# Designing a minibinder for an Enterococcus GRAM domain-containing protein

Our target is a GRAM domain-containing protein from Enterococcus.

Target sequence: MFLLNKKTFQALAAPYLTEGAVIGYAKWQSFNAITSRTLLVLDDQQLTILALNLFSTKVLQHKSVPLAELKKQHKDPVVGMLVPIRFTYKGETYRFQMQRVILPLGDWQKTFLARWQAW

Starting minibinder: DDEDEIELERIIENITYNIARPIVRSIFRALGLDGEEYERRRRYYIKLLSNYLEDLVISILKNL

Computed backbone of the complex, before any changes:
């Protein structure tokens, strides 16, 4: 029923999950965005970007960004609900916005952001 | 098919941003924060509300 659903998002992300990976829902905002609605999958090795179709029934495209090749923009303390995730990879700027709390996703956004910010 | 959905998503993003803008301005006016505080913060709160509205609109369309 709801567009933002743990079970649905876990199923969509499953082919890209590794042990210990965390999932976050984001809006892709940079010029290179394929779609706005995205899932970000973060593990110890890479950030995987999953571009979702409009109704979240399939992943249209995916892109894996090795953390070793990713250059985070400066870590600024962000107070508020809308948290930017910004980095460069192979000369391209990537910009996403994550809501800190999305109730149907439980603690997903918080867990993702804590791990992203600690990295 | 997929291209049409991508274009519709972009249309929805534009519509919801334009809906969110006057709402955020009205809230700042009601709180007495219309001016320098509004100009400094408006883009952040407009985008925050727009993101919620986008997902809401898409959810409504999915259930039609």

Every structure and every verdict on binding here comes from computation, not from experiment.

## Helix 1 and the target loop around S36

We begin with the change E13F in the binder's first helix. Benchmarked against the starting design, our baseline, this candidate ranks about equally for predicted binding. The glutamate donates nothing but accepts a hydrogen bond from the target's S36, whereas the phenylalanine finds no lasting partner. That bond appears dispensable, and we keep the baseline.

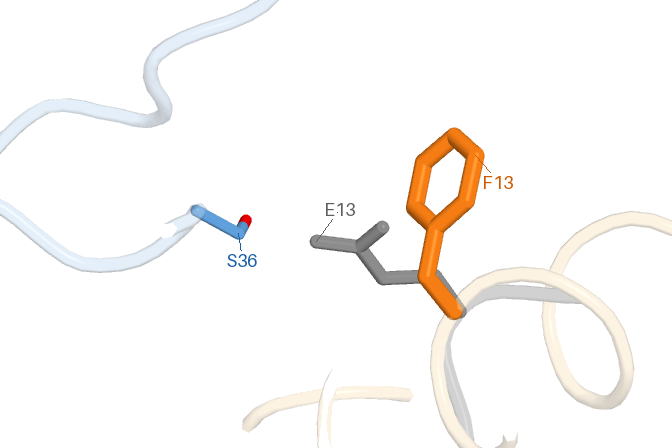
E13F beside the target's S36, with the old side chain in gray, the new one in orange and the target in blue. In every panel, a dashed line is a polar contact in that particular model; the description keeps to bonds found in a majority of the models.

Now take E5V, K47T and D55R together. Predicted affinity decreases sharply, and the candidate cannot be placed on the target with confidence. In the baseline, the binder's E5 holds the target's L54 through packing and a backbone hydrogen bond, while its K47 reaches the target's Q29 and L82. The binder's D55 forms salt bridges with the target's K27 and R37. An arginine there would face like charges, which makes it a suspect, but we cannot divide the blame among three changes.

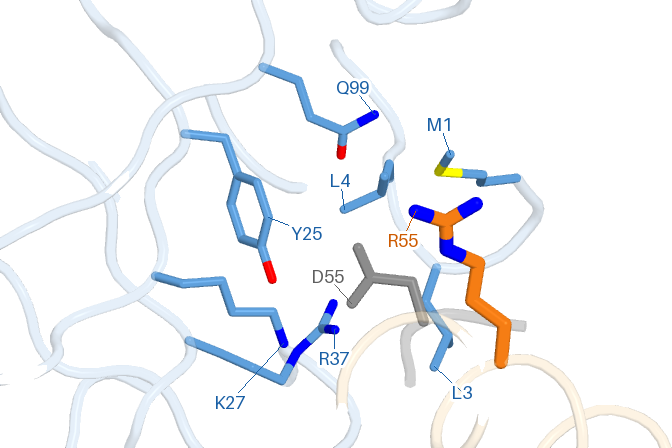
D55R and the surrounding target residues, including Y25, K27 and R37.

Once L8F is introduced, the modelled interaction persists essentially unaltered. Both leucine and phenylalanine lie against the target's L54. This contact seems to accept either hydrophobic side chain without rewarding the larger one, so leucine stays.

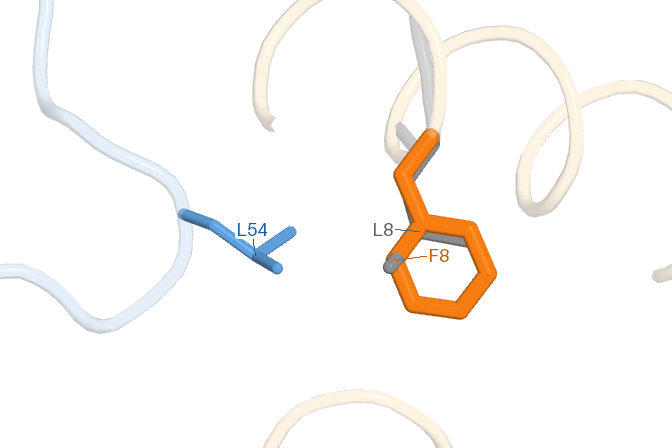
L8F next to the target's L54.

The next candidate combines E9L, L48K and K62I. Its predicted affinity, set against the baseline, comes out far behind, with no reliable binding arrangement. The binder's E9 hydrogen bonds to the backbone of the target's S36 and R37, which a leucine side chain cannot do. L48K puts a charge where leucine meets the target's nonpolar M81 and L82, and K62I replaces a lysine that holds the target's F55. Any of these could contribute.

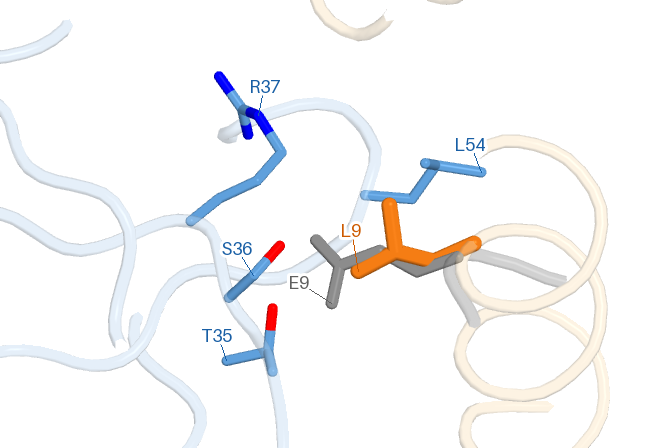
E9L with the target's T35, S36, R37 and L54.

We return to the binder's position 13 with E13G. This candidate ranks higher than the baseline for predicted binding. Glycine gives up the hydrogen bond to the target's S36 and makes no steady contact of its own. Elsewhere, the binder's N51 gains a hydrogen bond to the target's Q97, while its E9 loses the one to the target's R37 backbone. These shifts do not clearly explain the gain, and shedding the charge is an incomplete answer, since phenylalanine does that too. E13G becomes our baseline.

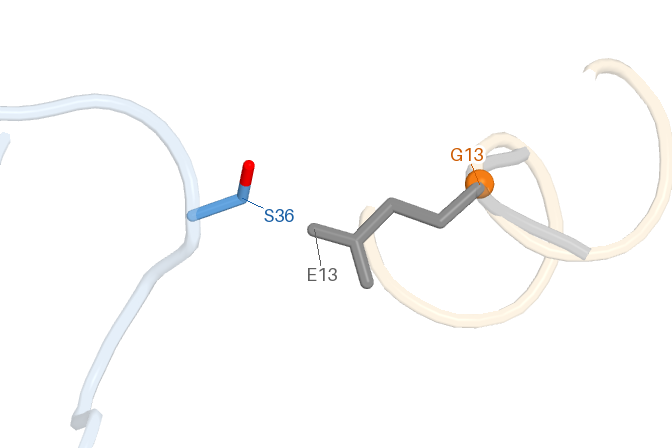
E13G near the target's S36.

## Helix 2 and the target strands around K27

On that background we try I6M, D55R and N63A. Expected affinity decreases steeply, and again no trustworthy complex emerges. The binder's I6 rests on the target's L60, and its N63 has no steady partner. Its D55, by contrast, packs against the target's L3, L4 and Y25, hydrogen bonds to that tyrosine, and pairs with the target's K27 and R37. Both candidates containing D55R fail in the same way, which suggests charge repulsion without isolating it.

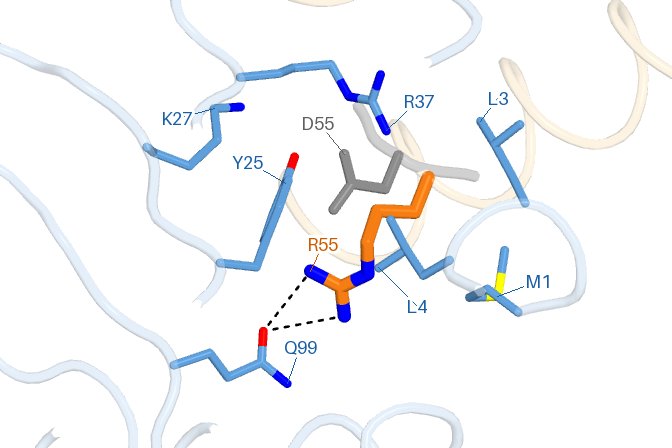
D55R among the target's L3, L4, Y25, K27 and R37.

With E5Q, K47L and N51W introduced together, the predicted interaction weakens greatly. The binder's Q5 still lies on the target's L54 but lacks the backbone hydrogen bond, and its L47 leaves the target's Q97 and only grazes Q29 and L82. The tryptophan spreads across the target's K27, Q29, L82 and Q97, giving up asparagine's hydrogen bond to Q97. Meanwhile, the binder's D55 loses its packing with the target's L3 and Y25. For now, we cannot say which change matters most.

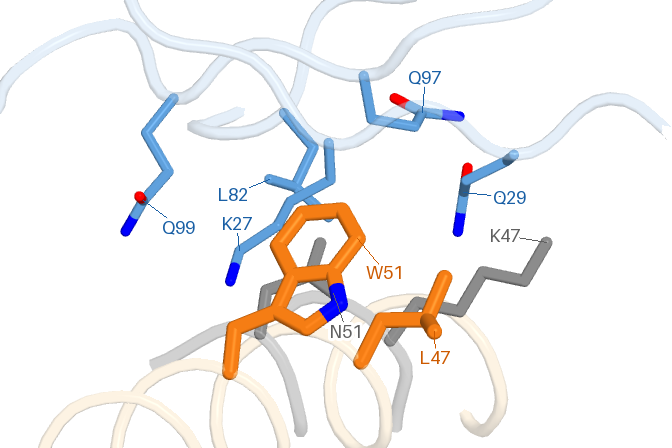
N51W and K47L facing the target's K27, Q29, L82, Q97 and Q99.

Next comes G13I, whose computed affinity comes out about even with the baseline. Where glycine touches nothing consistently, isoleucine just brushes the target's S36. The binder's E9 regains its bond to the target's R37 backbone, while its E5 loses the one to the target's L54. Position 13 seems to have room for a side chain but little for it to grip. We keep glycine.

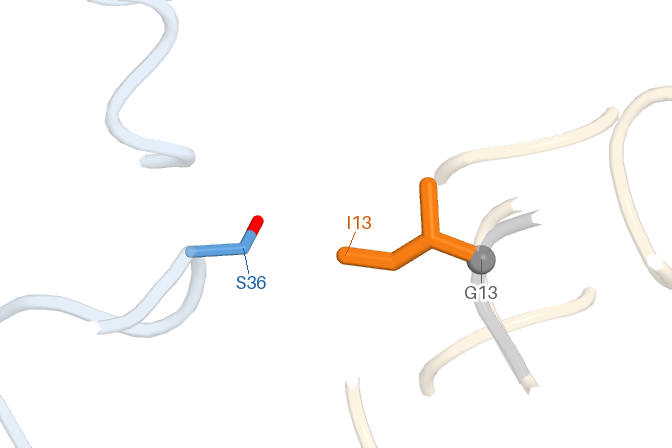
G13I alongside the target's S36.

Here is N51W alone. Benchmarked against the baseline, it ranks far lower for predicted binding. The binder's asparagine sits against the target's K27 and hydrogen bonds to Q97; tryptophan loses that bond while extending to the target's Q29 and L82. Over on helix 1, the binder's E9 lets go of the target's S36. I infer that the large ring disturbs how the whole binder sits. Notice that a side chain can touch more of the target and still make a poorer design.

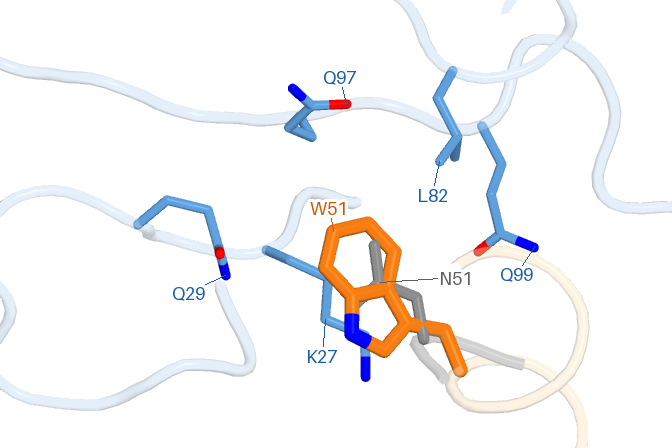
N51W with the target's K27, Q29, L82 and Q97.

With K47L alone, predicted affinity is roughly maintained. Lysine packs against the target's Q97, whereas leucine only skims the target's Q29 and L82. The bond from the binder's N51 to the target's Q97 also disappears at no evident cost. That is informative, because it suggests that tryptophan's problem at position 51 is its bulk more than the loss of this bond. The baseline stands.

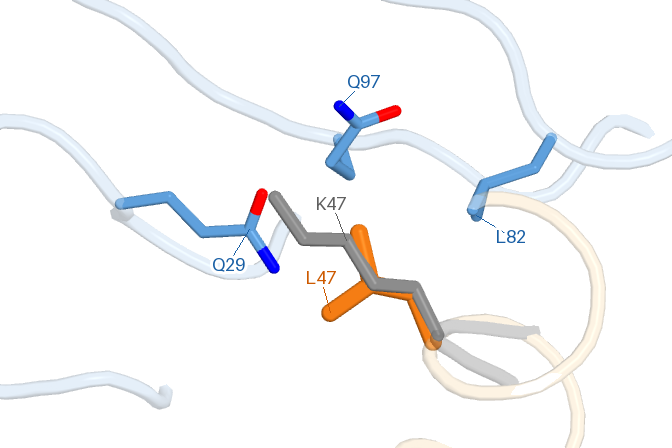
K47L near the target's Q29, L82 and Q97.

Once E54Y is introduced into the binder, the modelled interaction weakens markedly. The glutamate forms a salt bridge with the target's K27 and a hydrogen bond with S36. Tyrosine replaces these with packing against the target's K27, S36 and R37. Farther away, the binder's D2 and I6 lose the target's L60, and its L8 loses the target's L54. A plausible reading is that the rigid ring fits poorly here and pushes helix 1 out of position.

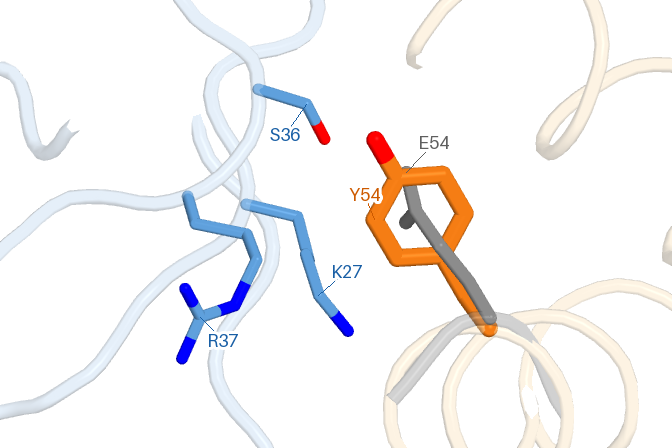
E54Y against the target's K27, S36 and R37.

Now consider E5Q, N51W and S59A. This candidate's expected affinity comes out far behind the baseline. The binder's Q5 keeps both the packing and the backbone bond with the target's L54, and its position 59 stays at the fringe, near the target's L3, as either serine or alanine. The tryptophan again spans the target's K27, Q29, L82 and Q97, and the binder's D55 again loses packing with the target's L3 and Y25. Since N51W is so costly alone, it is the likeliest cause.

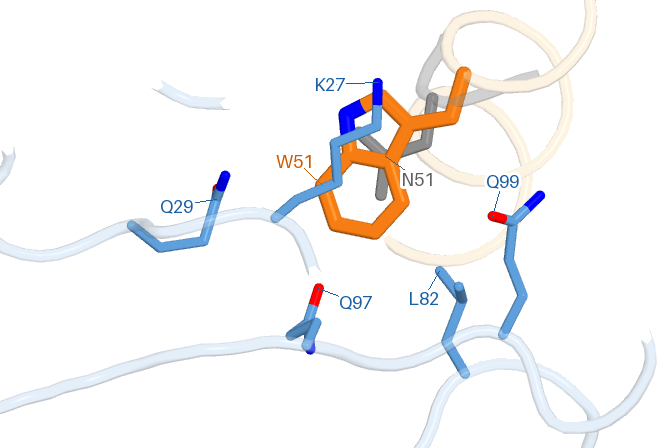
N51W beside the target's K27, Q29, L82, Q97 and Q99.

## The binder's ends and the target's L54 and F55

We turn to D2E, E5S and K62M. This candidate ranks lower than the baseline for predicted binding. The binder's E2 preserves the salt bridge to the target's K58 and the contact with L60. Its S5 keeps the bond to the target's L54 backbone but no longer packs against that leucine. Its M62 reaches the target's F2, L3 and F55, but gives up lysine's hydrogen bond to the F55 backbone. Either loss could matter, and this candidate does not separate them.

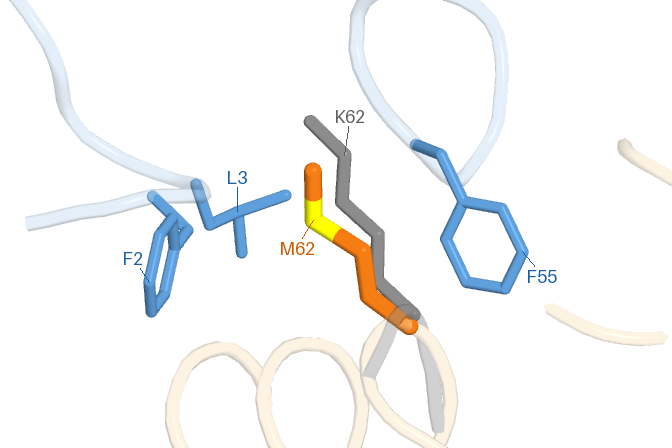
K62M with the target's F2, L3 and F55.

## Along helix 2, from the target's L82 to Y25

The next combination is G13I, Y44N and E54M, and its predicted affinity increases. As before, the binder's I13 only brushes the target's S36. Its N44 gives up tyrosine's hydrogen bonds to the backbone of the target's M81 and L82, keeping just a faint touch on L82. Its M54 trades glutamate's polar contacts for packing against the target's K27 and R37. Elsewhere, the binder's L48 gains the target's Q99, and its E9 recovers the bond to the target's R37 backbone.

Flexible methionine may settle along the nonpolar stretches of lysine and arginine in a way that tyrosine cannot. G13I is neutral alone, which points toward the other two changes, but neither is tested separately. All three enter the new baseline.

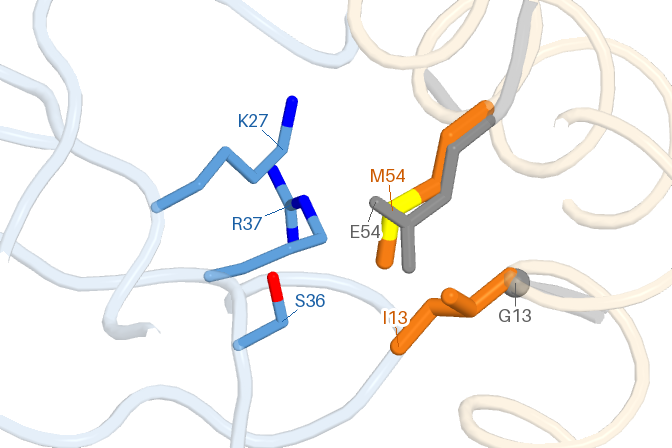
E54M and G13I with the target's K27, S36 and R37.

Once D55F is introduced, the computed interaction weakens severely. Phenylalanine packs against the target's M1, L4 and Y25, but it cannot reproduce aspartate's hydrogen bond to Y25 or its salt bridges with the target's K27 and R37. Here position 55 is changed in isolation, and the result agrees with both arginine candidates: this site appears to want a small acidic side chain.

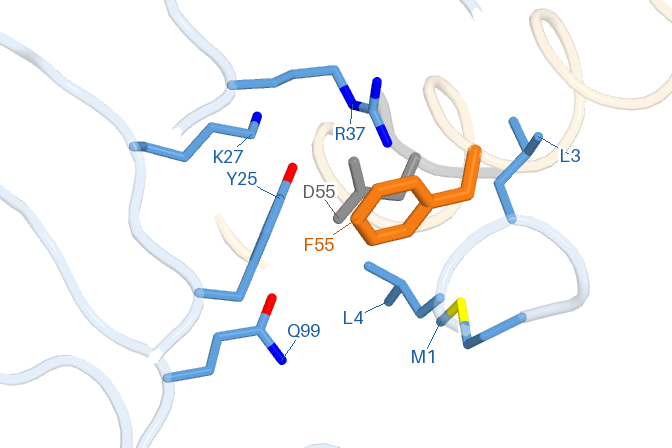
D55F among the target's M1, L4, Y25, K27 and R37.

The predicted affinity of L48A, set against the baseline, comes out about even. Leucine packs against the target's L82 and Q99, which alanine hardly reaches. The binder's N44, however, now meets the target's V79 and G80 and hydrogen bonds to the M81 backbone, perhaps making up the difference. We retain leucine.

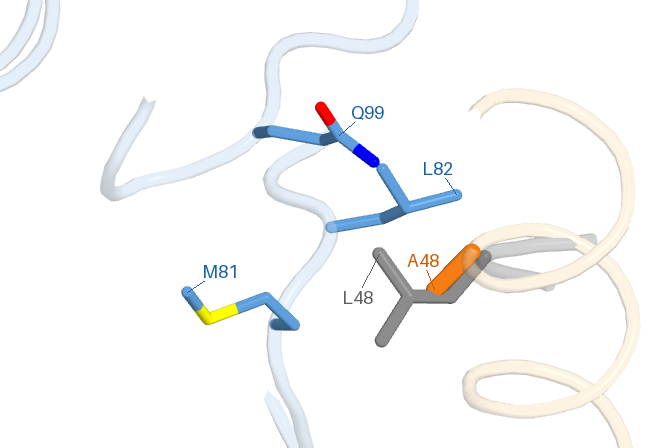
L48A opposite the target's M81, L82 and Q99.

Then we try K47Q, which ranks about equally with the baseline for predicted binding. Lysine lies against the target's Q97, close to the like charge of the target's R95. Glutamine removes that charge, keeps Q97 and adds the target's L82. With leucine also tolerated earlier, any repulsion here seems minor, and lysine stays.

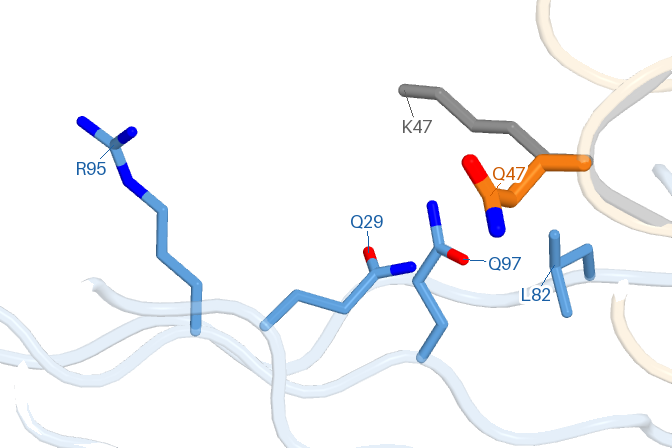
K47Q with the target's Q29, L82, R95 and Q97.

## The whole interface

The best design is the candidate that brought together G13I, Y44N and E54M. Relative to the start it carries E13I, Y44N and E54M, and its predicted binding is far better, with a confidently modelled interface.

Final minibinder: DDEDEIELERIIINITYNIARPIVRSIFRALGLDGEEYERRRRNYIKLLSNYLMDLVISILKNL

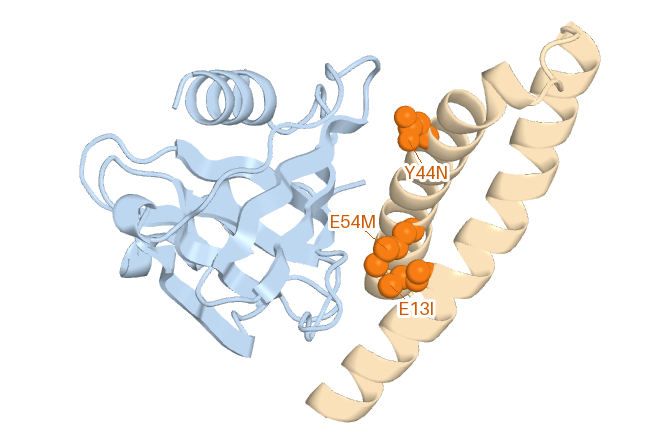
The final complex, with the target in pale blue, the binder in pale orange and the side chains that differ from the start as orange spheres.

So what does this target want? Above all, the predictions favor aspartate at the binder's position 55, facing the target's Y25, K27 and R37. Beside it, they favor compact, polar asparagine at position 51 and accept flexible methionine at 54. They disfavor the aromatic rings tried at all three positions, and a positive charge at 55 looks risky.

Around that center, the predictions favor keeping the contacts with the target's loops, although most are tested only in combination. The binder's E9 holds the backbone of the target's S36 and R37, its E5 and L8 hold the target's L54, and its D2 pairs with the target's K58. Its K62 binds the backbone of the target's F55, while its I58 and L61, never varied, supply hydrophobic packing on that phenylalanine.

The binder's positions 13, 47 and 48 are more forgiving, with glycine or isoleucine preferred over glutamate at 13, and position 44 can do without its tyrosine in the final combination. Overall, the predictions favor preserving the acidic anchor and the backbone hydrogen bonds, and avoiding bulky rings in the middle of helix 2.